# Refining a minibinder against an Algoriphagus PIN-family protein

The target is a putative toxin-antitoxin system toxin component of the PIN family, from Algoriphagus.

Target sequence: MLVSAHLLEDSVSKRVVDLAFLSFLVLYSDETLQEFESVLLRSKFDRYSPIDKRKDAISYFSKIAIPTKVRSSFQICRDSKDDKYLQLAFDGYADFLITGDQDLLVLNPFHGIRILSPAEFLFILEN

Starting binder sequence: QPLPIDPNSEDYRTLVSKMSILMAAAERAAEEEEEEEEEEEEDRLPPLTIIVRANPNNPVSIRAVLRAAQ

Structure prediction before any mutation:
Amino acid sequence: MLVSAHLLEDSVSKRVVDLAFLSFLVLYSDETLQEFESVLLRSKFDRYSPIDKRKDAISYFSKIAIPTKVRSSFQICRDSKDDKYLQLAFDGYADFLITGDQDLLVLNPFHGIRILSPAEFLFILEN
Amino acid sequence: QPLPIDPNSEDYRTLVSKMSILMAAAERAAEEEEEEEEEEEEDRLPPLTIIVRANPNNPVSIRAVLRAAQ
């Protein structure tokens, strides 16, 4: 039953995304949106979803989620590419940063922001 | 502009449908990375990261913030 472990992990991520948009205000910055777009428009996705559909989904995300101006410039993360997420969370007055990135998770809590794994976030919502 | 608390909202259903397509594509691509032994870090998919603020009109989000404070 090796397939069930992969399906459970994928189900957790999909459920987190659904609950985030259903119950919370999802934030983005220019920097995080650019990374989101650059990753999802890579040609490795062409065999799973047409590029036009991926562009449409990204556009719709930016329509529904909350744009946030990042004014902070602190550099804390071991991987400097991750600083934009902390800056967004800080300037956006985030309550949660939900991530699978261990370099971010080790910083929990950050200025009153809870940095949680997807599973930890679901546990809080469901219990 | 924020998502409504009504799960029957057309905007919510549209967003969920579009995000499901993206998540399914990311899932399949991540499975392929494991099978193909990715050679370069830039080709690996980043972990999921989502940043949220409580919606003051949504009691589920408020309760989550209070529970996390314990």

All structures here are computer models, and every effect on binding is predicted from them rather than measured.

## Round 1

Binder V16 grazes target D18, while binder L48 rests against target S13 and forms backbone hydrogen bonds with T99 and G100. What does V16->A + L48->H do?

Result: The variant is a poorer predicted binder, so the starting sequence remains the working design. A16 has no stable partner, and H48 only skims target I98, T99 and G100. The lost backbone bonds are a plausible cause, though the mutations are not tested separately.

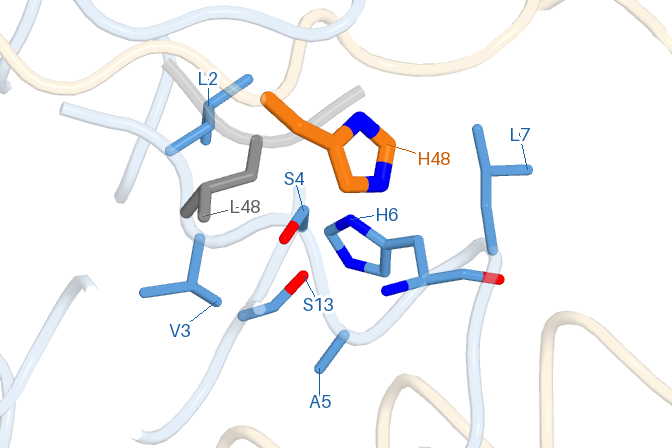
L48->H, with the old side chain gray, the new one orange, and target residues L2 through L7 and S13 blue. Only one of the repeated predictions is pictured each time, with dashes for its possible hydrogen bonds; only those that persist from model to model count as bonds in the text.

## Round 2

Binder A26, in the first helix, just reaches target F45, and the backbone of binder loop residue D43 hydrogen-bonds to target K44. How does A26->M + D43->G fare?

Result: This is a better predicted binder and becomes the working design. M26 nestles among target F36, V39, L40 and F45, while the G43 backbone bonds to target R42. Methionine probably fills a hydrophobic hollow too deep for alanine, and glycine may let the loop bend more easily. Either could supply the gain.

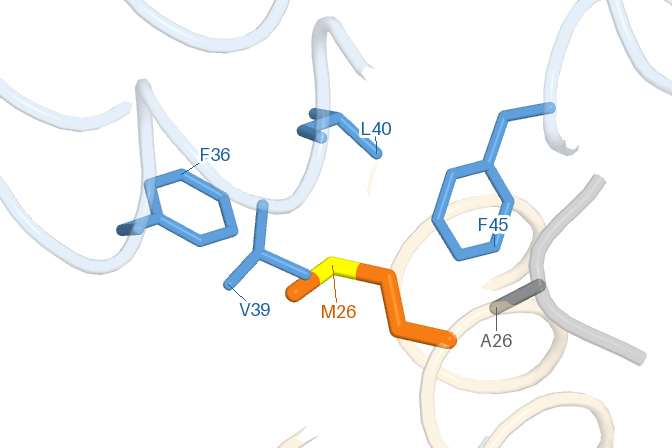
A26->M with target F36, V39, L40 and F45.

## Round 3

Binder G43 and L48 make backbone hydrogen bonds to target R42 and G100, respectively. What follows from G43->D + L48->R?

Result: The pair gives a poorer predicted binder and is dropped. D43 bonds to target K44 again, and R48 leans on target V17 but lacks the G100 bond. As with histidine, replacing L48 may unseat the backbone, although losing glycine could also matter.

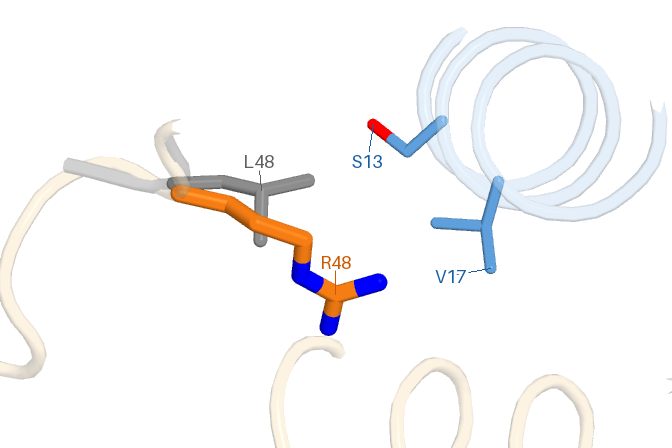
L48->R with target S13 and V17.

## Round 4

Binder E27, in the first helix, lies against target S13. What happens when E27->D shortens it?

Result: The design is a better predicted binder, and D27 is kept. It adds a hydrogen bond to target S13, while binder L48 gains contact with target S13 and V17. The shorter acid seems better placed to meet the serine.

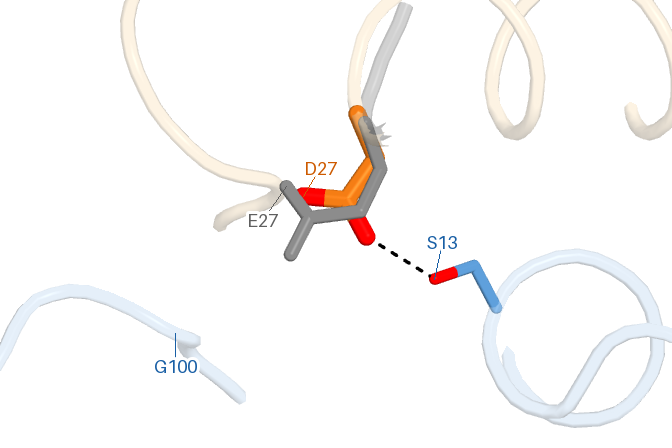
E27->D with target S13 and G100.

## Round 5

Binder Y12 hydrogen-bonds to the backbone of target F21 and touches L22 and I64; binder loop residue N58 meets target S23. What is the effect of Y12->L + N58->M?

Result: A far poorer predicted binder emerges, and neither mutation is kept. L12 touches target F21 and L22, M58 stays beside target S23, and the binder shifts position. Leucine's side chain cannot make tyrosine's hydrogen bond, which may have anchored the first helix, but M58 could share the blame.

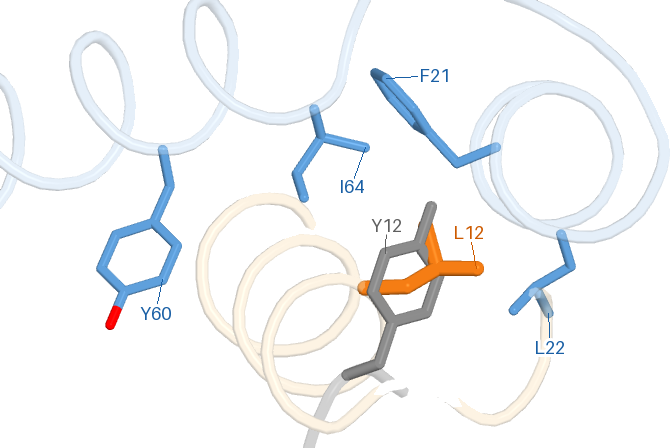
Y12->L with target F21, L22, Y60 and I64.

## Round 6

In the binder's first helix, L15 touches target Y60, and E32 currently has no lasting partner. How does L15->A + E32->Q compare?

Result: It is a better predicted binder and becomes the working design. A15 still touches target Y60, and Q32 remains unpartnered. The contacts do not explain the gain.

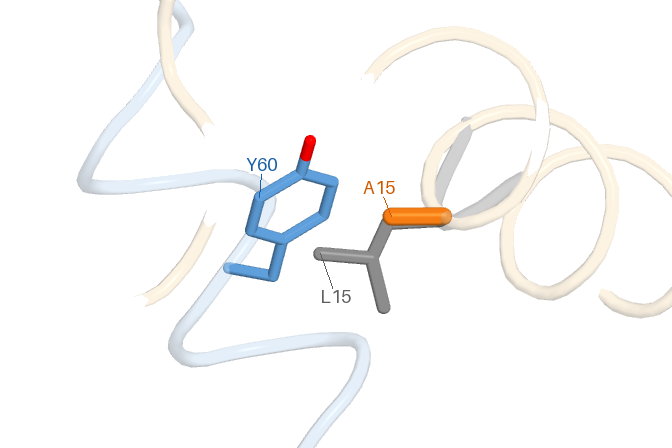
L15->A with target Y60.

## Round 7

Binder A64, in the second helix, sits against target F24 and F96. What does A64->S do?

Result: Predicted binding is about the same, and alanine stays. S64 only brushes target F24, F96, I124 and L125, suggesting that snug packing here contributes little.

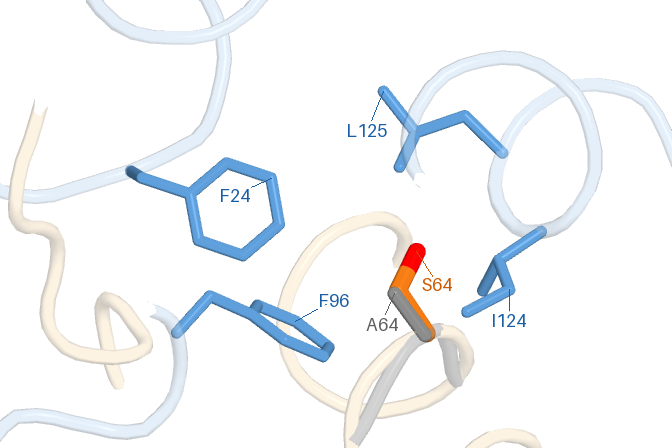
A64->S with target F24, F96, I124 and L125.

## Round 8

Binder A15 contacts target Y60. What comes of adding a charge with A15->E?

Result: The variant is a comparable predicted binder and is not adopted. E15 also meets target Y60. Leucine, alanine and glutamate all make this contact, so it appears to demand no particular side chain.

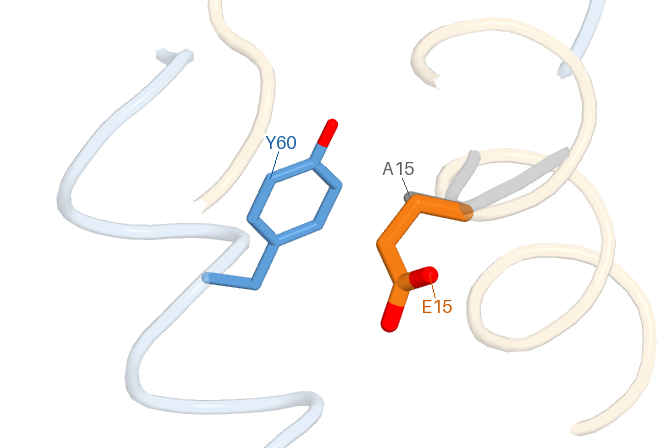
A15->E with target Y60.

## Round 9

Binder R67, in the second helix, touches target I124 and N127 and hydrogen-bonds to their backbones. How does R67->K fare?

Result: Predicted binding is essentially unchanged, and arginine remains. K67 reproduces these contacts, so either long, positively charged donor seems to serve.

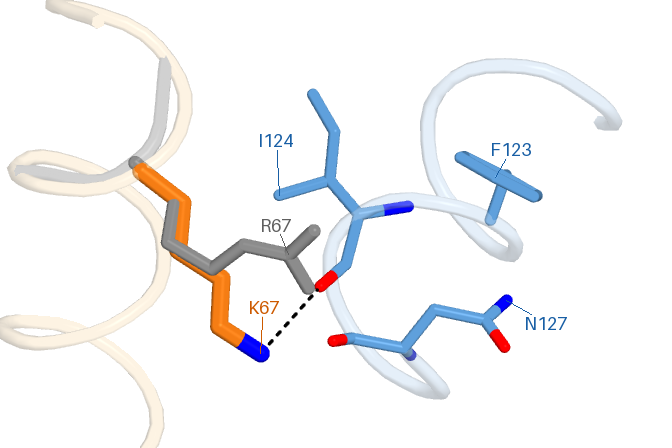
R67->K with target F123, I124 and N127.

## Round 10

Binder Q32 has no stable contact. Binder strand residue I50 pairs backbones with target I98 and fits against V17, A20, V26 and I98. What does Q32->E + I50->V do?

Result: This poorer predicted binder is set aside. V50 retains only target I98, while E32 gains a salt bridge to target R47 and a hydrogen bond to Y48. Lost hydrophobic packing may outweigh those polar gains. However, the pair also undoes part of round 6, so E32 may itself be costly.

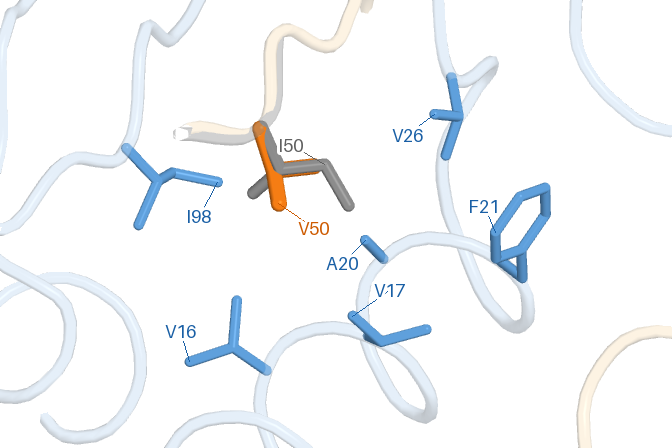
I50->V with target V16, V17, A20, F21, V26 and I98.

## Round 11

Next along the strand, binder I51 pairs backbones with target L27 and contacts L27, Y85, L88, A89 and L97. What happens with I51->V?

Result: The design is a similar predicted binder, and isoleucine is retained. V51 loses target Y85 and L97 but keeps the backbone bond and remaining packing, which apparently suffice.

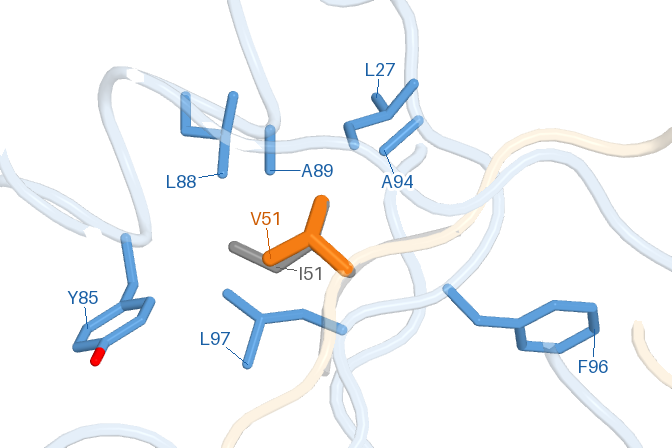
I51->V with target residues including L27, Y85, L88, A89 and L97.

## Round 12

The backbone of binder loop residue A54 bonds to target D95, and binder S61, in the second helix, touches target F24. What is the effect of A54->V + S61->A?

Result: The pair makes a poorer predicted binder and is discarded. Both interactions survive, and V54 even adds packing against target D95, so the contacts leave the decline unexplained.

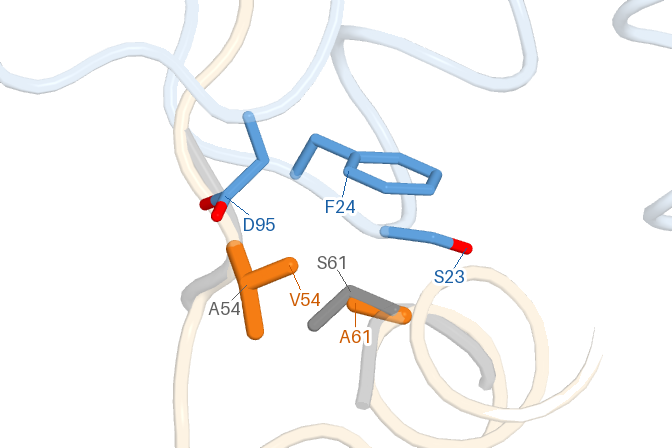
A54->V + S61->A with target S23, F24 and D95.

## Round 13

Binder A25 meets target F45 and Y48. Binder strand residue T49 touches target Y85, L97 and T99, hydrogen-bonding to the last. How does A25->V + T49->L compare?

Result: Predicted binding holds roughly level, and the working design stands. V25 additionally reaches target A5 and L8, while L49 gains target L104 but gives up the hydrogen bond. Gains and losses may cancel.

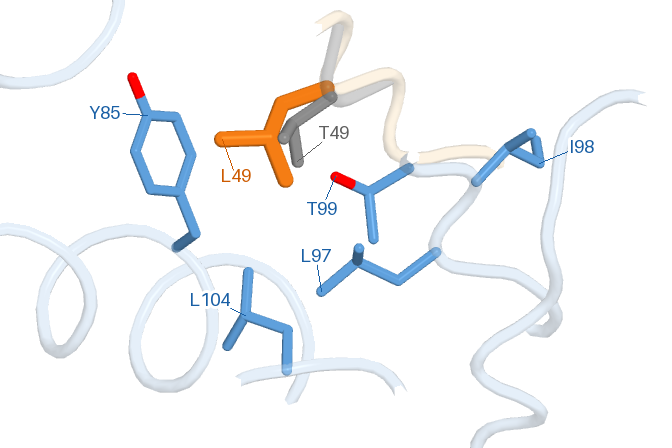
T49->L with target Y85, L97, I98, T99 and L104.

## Round 14

Binder D11 has no persistent target contact, and the backbone of binder G43 bonds to target R42. What follows from D11->E + G43->D?

Result: The variant is a far poorer predicted binder and is rejected. E11 finds no partner, and D43 keeps the R42 bond. Elsewhere, binder L3 and P4 lose contacts, and target K44 switches its salt bridge from binder E40 to E33. G43->D also features in round 3's decline, hinting that this loop prefers glycine, but neither round isolates it.

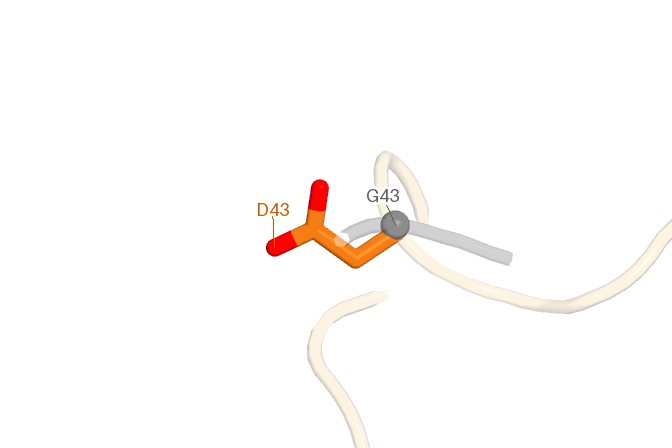
G43->D, with no target residue near enough to be drawn.

## Round 15

Binder S61 lies against target F24. What does the aromatic ring of S61->F do?

Result: It yields a poorer predicted binder, so serine stays. F61 meets target S23 instead of F24. Binder N58 and V60 lose target S23, and binder A64 loses target F96. The ring is probably too bulky for the second helix to sit closely.

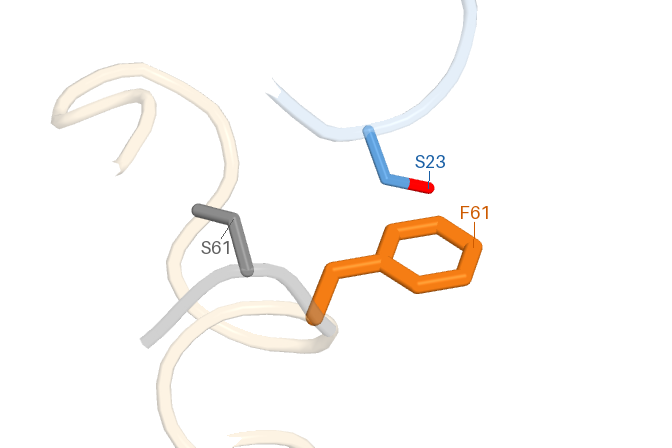
S61->F with target S23, the old binder overlaid on the new pose.

## Round 16

In the first helix, binder A24 touches target S13 and K14, and binder A29 touches target F45. How does A24->E + A29->G fare?

Result: The design is a poorer predicted binder and is not carried forward. E24 hydrogen-bonds to target S11 and still meets K14, but G29 has no stable contact, and binder I21 loses target L8 and E9. Glycine may weaken the helix, or glutamate may crowd its contact face.

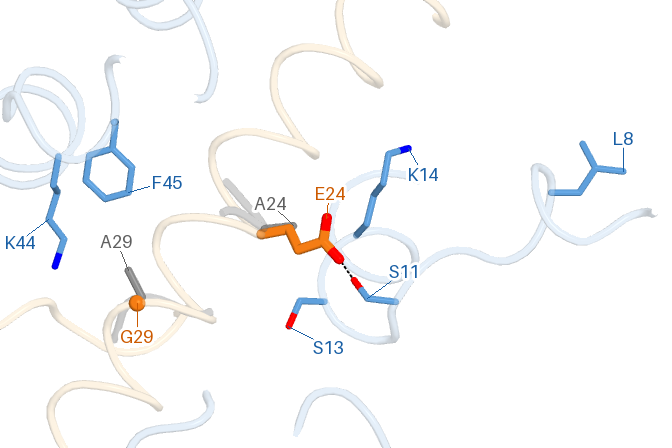
A24->E + A29->G with target L8, S11, S13, K14, K44 and F45.

## The final design

The best design is the one from round 6, carrying L15->A + A26->M + E27->D + E32->Q + D43->G. It is a far better predicted binder than the start, and its interface is modelled with confidence.

Final binder sequence: QPLPIDPNSEDYRTAVSKMSILMAAMDRAAEQEEEEEEEEEEGRLPPLTIIVRANPNNPVSIRAVLRAAQ

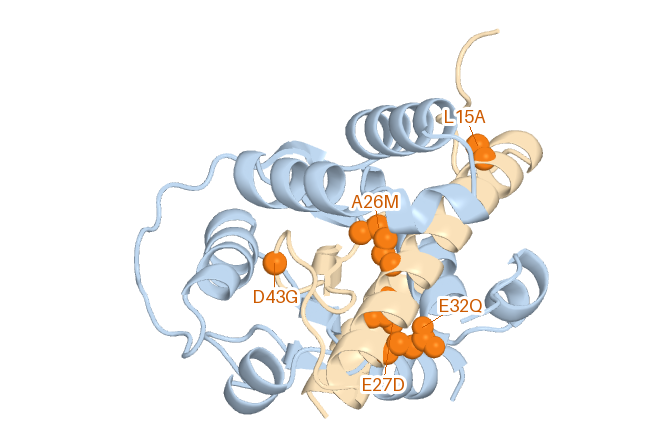
The final complex, with the target pale blue, the binder pale orange, and side chains that differ from the start as orange spheres.

## What this target wants

The predictions favor a binder whose residues 48 to 53 hydrogen-bond along the target's backbone while burying hydrophobic side chains. Leucine at 48 and isoleucine at 50 look worth keeping, whereas 51 accepts valine.

In the binder's first helix, they favor a short acid at 27 for target S13. Paired mutations also point, less firmly, to tyrosine at 12 for the backbone of target F21, methionine at 26 for target F36, V39, L40 and F45, neutral glutamine at 32, and flexible glycine in the loop at 43. Binder position 15 tolerates alanine or glutamate, 64 alanine or serine, and 67 arginine or lysine.

The predictions disfavor a bulky ring at binder position 61. With the same caution about pairs, they also argue against histidine or arginine at 48, aspartate at 43, valine at 54 with alanine at 61, and glutamate at 24 with glycine at 29.